Substitutions in a minibinder against a Bacteroidales PIN domain-containing protein

The starting design was a 64-residue minibinder that laid its third strand alongside a strand of the target, a PIN domain-containing protein from Bacteroidales. All structures and binding outcomes described here were computed, and none was measured experimentally.

Target sequence: MKHYFVDTNVVIDMLADREGYADAACELFDAAGRGEVHLSICALSYSTIYYILRKYAGKENAISSLRDLTDYVSILPVDAEVIRKALYSEFSDYEDAIQHYAALQDASVEGIITRNIKDYEAVI

Starting binder sequence: RPRLRVVWEKRPDPRGPGRYLLFVRALDERGNDVAPAIVFFMPSEEEIPEKAALFRSLFPSFVQ

A model of the two together, with the target as the first chain:
């Protein structure tokens, strides 16, 4: 089973039912639920998702959704090395950099699933 | 639904020379992404068809 890291925005697309984006995100997580792919997110994504979902649906629903999410994804750590690499990277978005380096710390991660490829297009 | 195309492109990895990323996307007729992209780390050239097929399997409603 192949292992991919999922960008925080794709998770939010599903959990917040974002118009135009939710259906594709749901198909991805359905595949994970069937055991066809292994998905992971970085630990920092939980904080971002909570902040957004709490405003949308309140604290109790946000926590319930995050608990359910643990059945579909594994959580990758964000340590000081990830933070330092992100701070000195050429990524234009700092949170994207954190996710990228968290994904790279796990050798089984074969790639990143994201709606925002612009940082990878900004090759210097 | 109009036929969408899965495209791929190999690009340099910003981590340094000799490293590559494979971008796989599903685009509509105007060139807009209709599903999340997958950025694969350093696949061999021989793996590109397999990675494109994997992408299609994850988003079946969007890449038929």

Binder Ala37, Val39 and Phe41 formed backbone hydrogen bonds with target Thr114, Ile112 and Glu110, respectively. Phe41, just past the end of the strand, also lay against target Leu104 and the stretch from Val109 to Ile112. Binder Ile38, Phe40 and Leu54 gathered around target Tyr4, binder Phe23 rested on target Ile117 and Tyr120, and binder Lys51 formed a salt bridge with target Glu110. The binder segment from Leu58 to Phe62 ran along the target helix bearing Asp23, Ala24, Glu27 and Leu28. Each trial was made on the running best, initially this design.

1. The Ala37Glu/Phe59Leu variant showed a large loss of predicted affinity. In the binder's third strand, Glu37 kept the backbone bond to target Thr114 and added packing against it. In the loop after the binder helix, Leu59 still touched target Ala24 but lacked the phenylalanine's contact with target Leu28, which binder Leu58 also lost. New contacts by binder Pro14 and Arg15 did not compensate. Uncovering Leu28 or placing a charge beside the paired strands may have been costly, but the mutations were not separated. The starting design was retained.

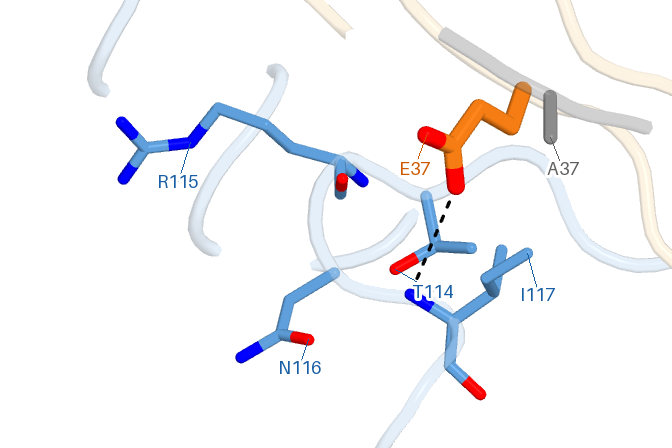
Binder Ala37Glu beside target Thr114, Arg115, Asn116 and Ile117, with the old side chain in gray, the new one in orange and target residues in blue. Each close-up shows one of several predicted models, with close polar atoms joined by dashes; the discussion ignores those that don't recur across predictions.

2. Predicted binding by the Arg11His/Phe41Arg variant trailed that of the running best. In the binder's first strand, Arg11 had grazed target Glu121, whereas His11 lay against target Ile124. Binder Arg41 kept only the contact with target Leu104, giving up the Val109 to Ile112 stretch and the backbone bond to Glu110. A flexible, charged side chain was probably a poor substitute for a ring on this largely nonpolar patch, although this trial alone could not assign the loss. Neither mutation was kept.

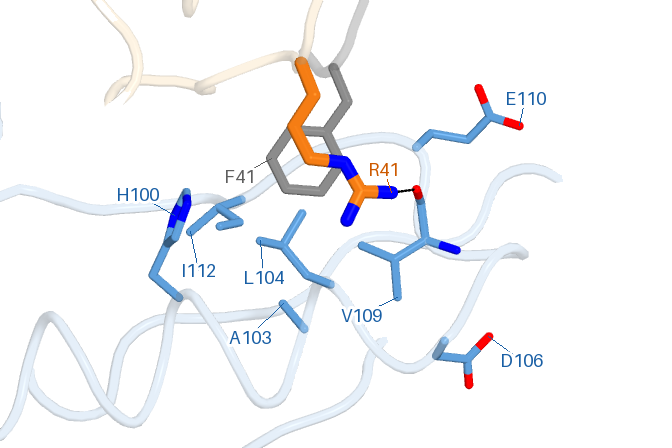
Binder Phe41Arg with nearby target residues, including Leu104, Val109, Glu110 and Ile112.

3. The predicted outcome of Ala52Ile for engagement of the target was an improvement. This position in the binder helix made no persistent target contact as either residue, and the only interface change was that binder Ile38 stopped touching target Tyr4. The contacts therefore did not explain the gain, though the larger side chain may have altered packing within the binder. The variant became the running best.

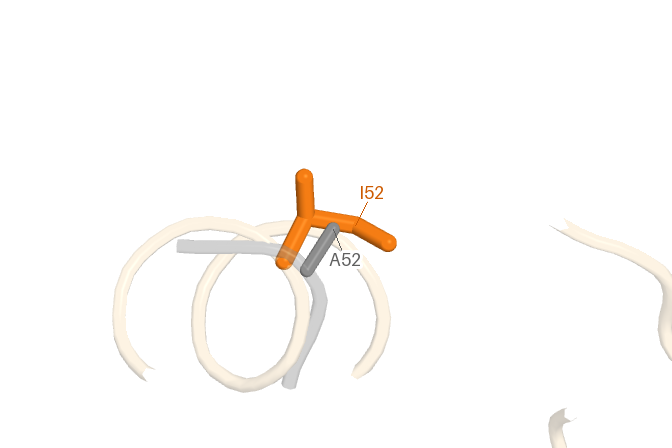
Binder Ala52Ile, with no target residue near enough to be shown.

4. The binder with Ala35Ile was predicted to outbind the running best. In the loop leading into the third strand, binder Ala35 had scarcely reached target Ala24, whereas Ile35 settled against it. The longer hydrophobic side chain plausibly filled a gap above the small target residue. Ala35Ile was carried forward alongside Ala52Ile.

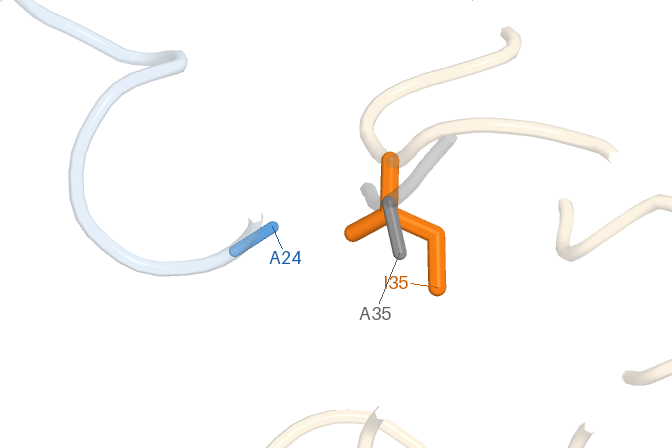
Binder Ala35Ile and target Ala24.

5. The Phe41Leu variant gave approximate parity in predicted affinity. Binder Leu41 lost the ring's contacts with target Val109 and Ile112, but held on to Leu104, Glu110 and Gly111 and preserved the backbone bond to Glu110. A smaller hydrophobic residue thus appeared sufficient here. The running best kept Phe41.

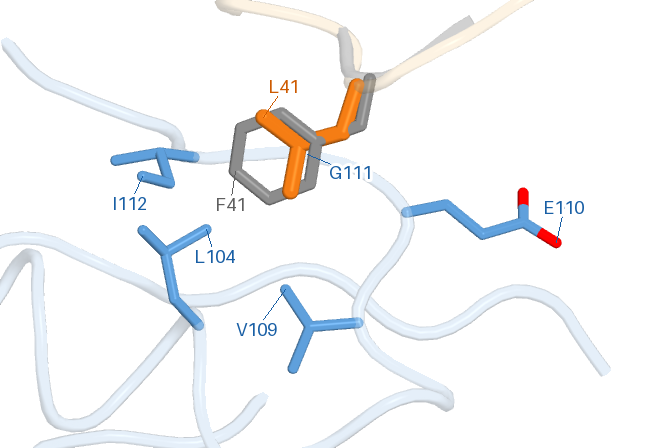
Binder Phe41Leu with target Leu104 and Val109 through Ile112.

6. Modelled binding by the Phe23Met variant resembled that of the running best. From the second strand, binder Phe23 had covered target Ile117, Tyr120 and Glu121, of which Met23 reached only Glu121. Binder Val39 meanwhile came into contact with target Tyr120, which may have offset the removal of the ring. The mutation was not adopted.

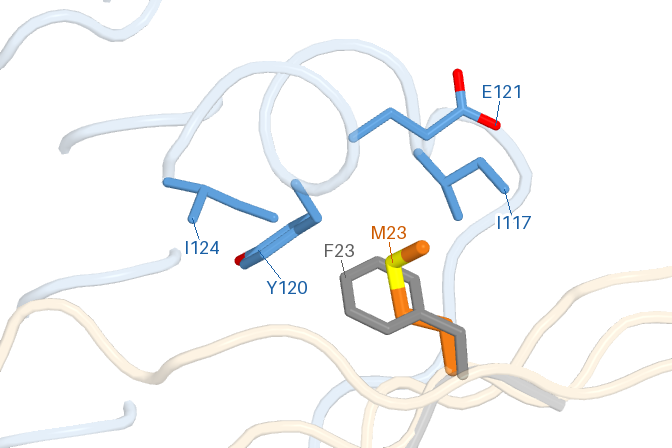
Binder Phe23Met with target Ile117, Tyr120, Glu121 and Ile124.

7. The computed outcome of Arg11Lys with Ile38Lys was a large loss of target engagement. Binder position 11 shifted from target Glu121 to Ile124. In the third strand, binder Lys38 retained the isoleucine's contact with target Ile113 and also reached Tyr4, while binder Phe59 parted from target Leu28. Partly burying a charge against Tyr4 and Ile113 without an acidic partner was the likelier cause, although Ile38Lys was not tested alone. Both mutations were discarded.

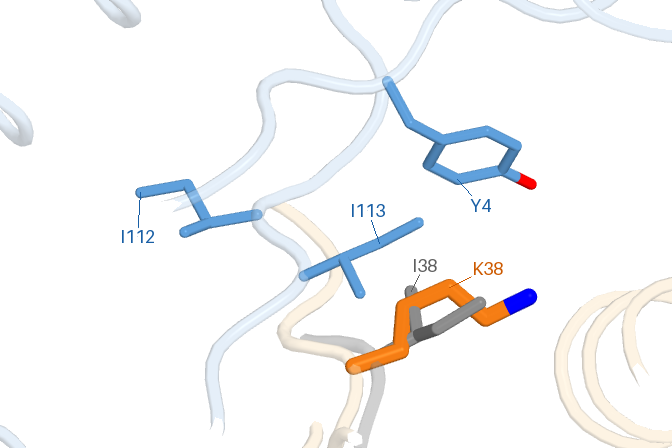
Binder Ile38Lys with target Tyr4, Ile112 and Ile113.

8. The binder with Arg11His roughly matched the running best in predicted binding. Binder His11 exchanged the arginine's contact with target Glu121 for one with Ile124. Because this exchange was neutral by itself, it pointed to Phe41Arg as the liability in trial 2, albeit in a somewhat different background. The running best was unchanged.

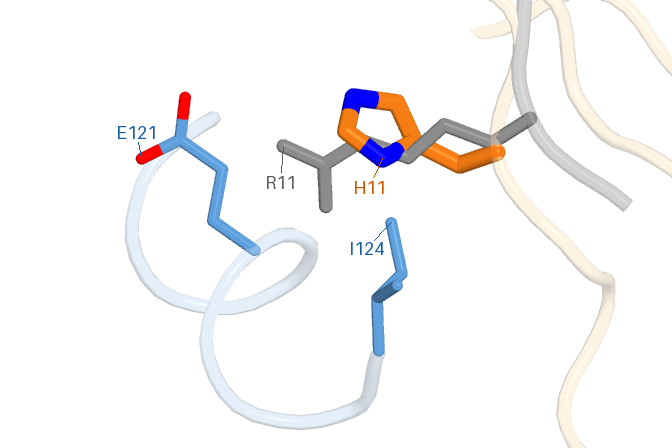
Binder Arg11His with target Glu121 and Ile124.

9. The Phe59His/Phe62Arg variant lost predicted affinity. In the binder loop, Phe59 had covered target Ala24 and Leu28, and Phe62 had covered target Asp23, Ala24 and Glu27. His59 only brushed Ala24 and Glu27, and Arg62 hardly met Glu27, forming no salt bridge despite its opposite charge. Contacts gained elsewhere, including binder Pro36 with target Ile113, did not make up the difference. This helix face seemed to favor nonpolar rings in spite of its acidic residues, though the share of each mutation was unresolved. Neither was retained.

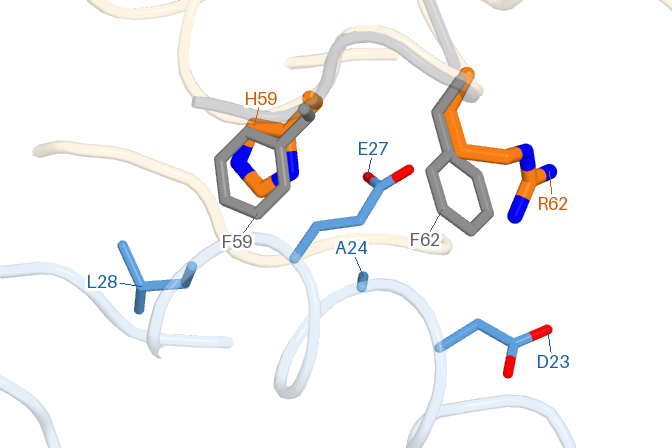
Binder Phe59His and Phe62Arg with target Asp23, Ala24, Glu27 and Leu28.

10. Binding by the Val39Leu variant was predicted to resemble that of the running best. Binder Leu39 maintained the strand's backbone bond to target Ile112 and extended to target Tyr120, while binder Glu9 came close to the similarly charged target Glu121. The extra hydrophobic contact brought no net benefit, and Val39 stayed.

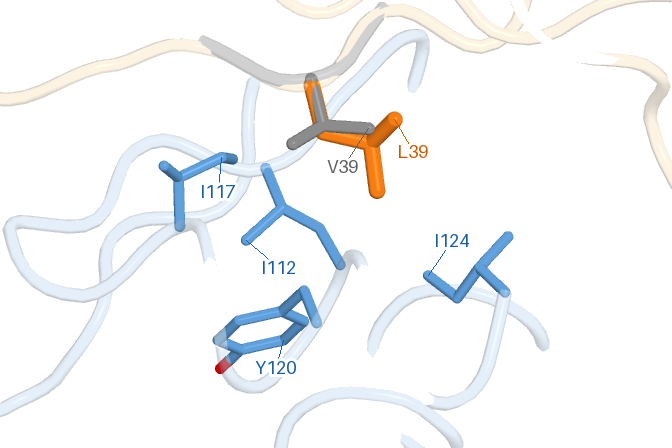
Binder Val39Leu with target Ile112, Ile117, Tyr120 and Ile124.

11. The modelled outcome of Arg11Tyr for engagement of the target was essentially no change. Like histidine and lysine, tyrosine at this binder position lay against target Ile124 instead of Glu121, and binder Glu9 again approached target Glu121. A positive charge at position 11 therefore appeared dispensable. The mutation was not carried forward.

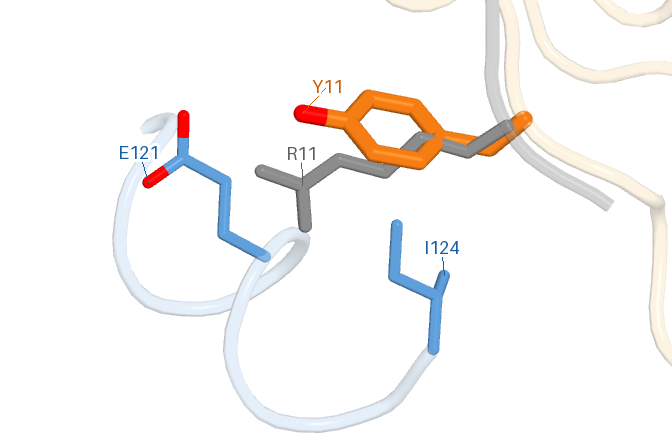
Binder Arg11Tyr with target Glu121 and Ile124.

12. The binder with Phe41Thr and Phe62Leu was predicted to underperform the running best. Binder Thr41 kept the backbone bond to target Glu110 and added a hydrogen bond to that residue's main chain, but all of the ring's packing disappeared. Binder Leu62 stayed on target Ala24 and Glu27 but left Asp23, and binder Phe59 lost target Leu28. The added polar bond may have been a poor trade for hydrophobic coverage, although either mutation could have caused the decline. Both were dropped.

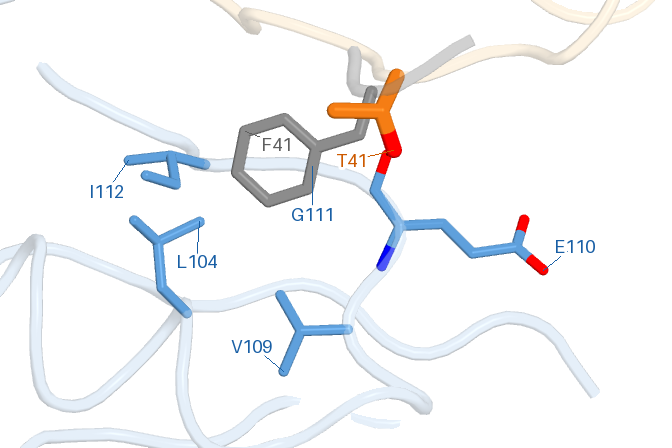
Binder Phe41Thr with target Leu104 and Val109 through Ile112.

13. The Leu21Asn/Pro43Val variant gained predicted affinity. In the second strand, binder Asn21 only skimmed target Ile124, on which leucine had rested, and binder loop position 43 had no lasting target contact before or after. Elsewhere, binder Arg11 gained a hydrogen bond to the backbone of target Glu121, binder Glu9 drew near that same glutamate, and binder Val39 packed against target Ile112. Binder Arg15 and Phe41 lost contact with target Leu104 and Val109, respectively. These scattered changes suggested a small repositioning of the binder, but neither clearly explained the gain nor tied it to one mutation. The variant became the running best.

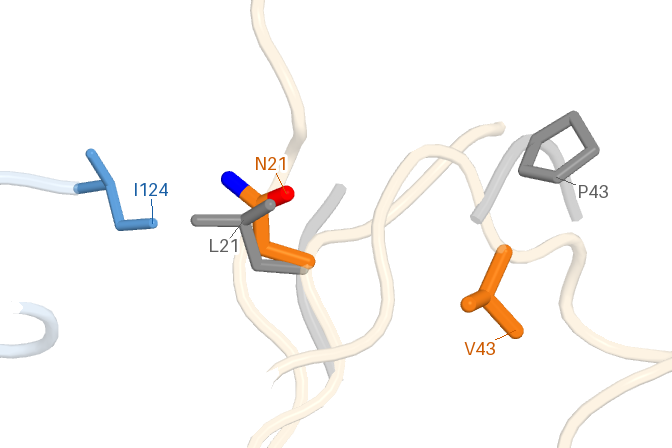
Binder Leu21Asn and Pro43Val, shown with target Ile124.

14. Computed binding by the Pro60Ile/Ser61Lys variant was similar to that of the running best. Binder Ile60 gave up the proline's contact with target Glu27, and binder Lys61 replaced the serine's hydrogen bonds to Glu27 with packing and a salt bridge. The new ion pair may have balanced these losses. Binder Phe59 also left target Leu28, so losing that contact did not always accompany a poorer prediction. Neither mutation was kept.

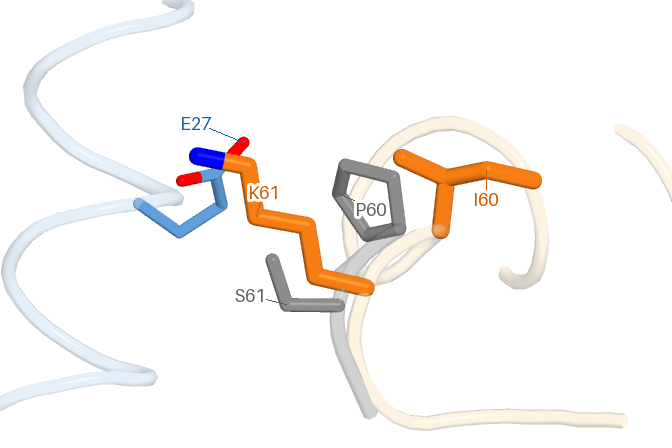
Binder Ser61Lys and Pro60Ile with target Glu27.

15. The predicted outcome of Phe41Trp for target engagement was no appreciable change. Binder Trp41 preserved the phenylalanine's contacts and its backbone bond to target Glu110, and additionally reached target Ala103 and Val109. Together with Phe41Leu, this suggested that added bulk offered little once a sizeable hydrophobic residue covered the patch. Phe41 remained.

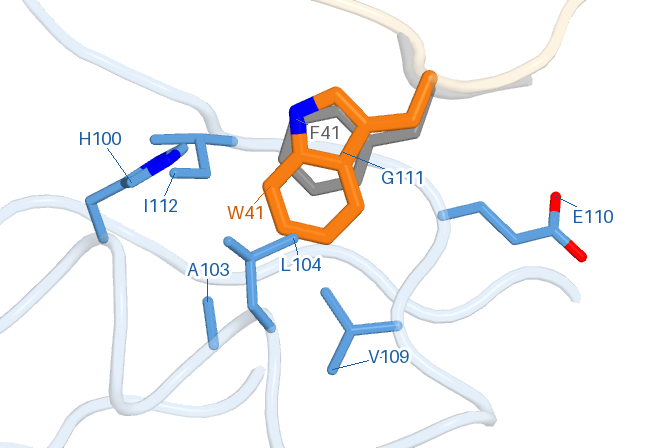
Binder Phe41Trp with target His100, Ala103, Leu104 and Val109 through Ile112.

16. The binder with Ser61Asn was predicted to bind about as well as the running best. Binder Asn61 reproduced the serine's backbone and side-chain hydrogen bonds to target Glu27 and also leaned against it, while binder Pro60 lost its contact there. One small hydrogen-bonding residue apparently stood in for another, and Ser61 was retained.

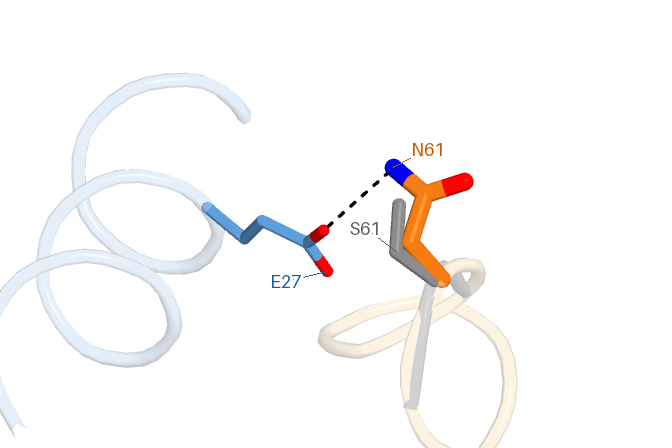
Binder Ser61Asn with target Glu27.

The best design overall was that of trial 13, which carried Leu21Asn, Ala35Ile, Pro43Val and Ala52Ile. Its predicted binding was far better than that of the starting design, and its interface was modelled with confidence.

Final binder sequence: RPRLRVVWEKRPDPRGPGRYNLFVRALDERGNDVIPAIVFFMVSEEEIPEKIALFRSLFPSFVQ

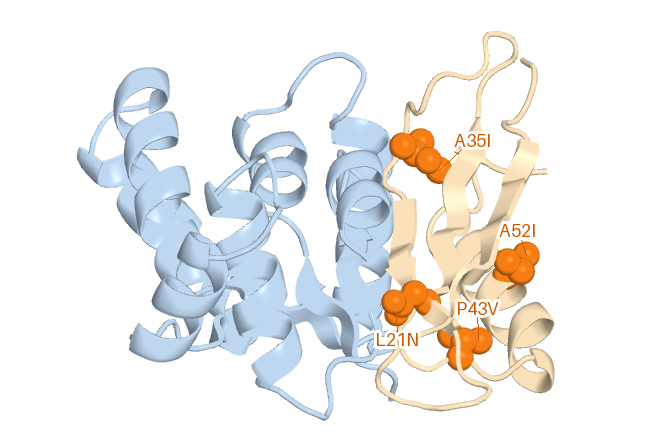
The final complex, with the target in pale blue, the binder in pale orange and side chains that differ from the starting design as orange spheres.

Overall, the predictions favored a binder that paired its backbone at positions 37, 39 and 41 with target Thr114, Ile112 and Glu110 and surrounded that pairing with hydrophobic side chains. Binder position 41 accepted leucine, phenylalanine or tryptophan against target Leu104. Nonpolar residues at binder positions 38, 40 and 54 covered target Ile113 and Tyr4, although the latter two positions were never varied. Along the target helix, the favored arrangement placed binder Ile35 on Ala24, Leu58 on Leu28 and phenylalanines at 59 and 62, with a polar partner for target Glu27 at 61.

Binder position 11 was permissive, position 23 took methionine and position 39 took leucine. Binder Ile52 and the Asn21/Val43 pair were favored despite little direct contact with the target. The changes to avoid, all inferred from paired mutations, were charged residues at binder positions 37, 38 or 41, a small polar residue at 41, and smaller or more polar replacements for the rings at 59 and 62.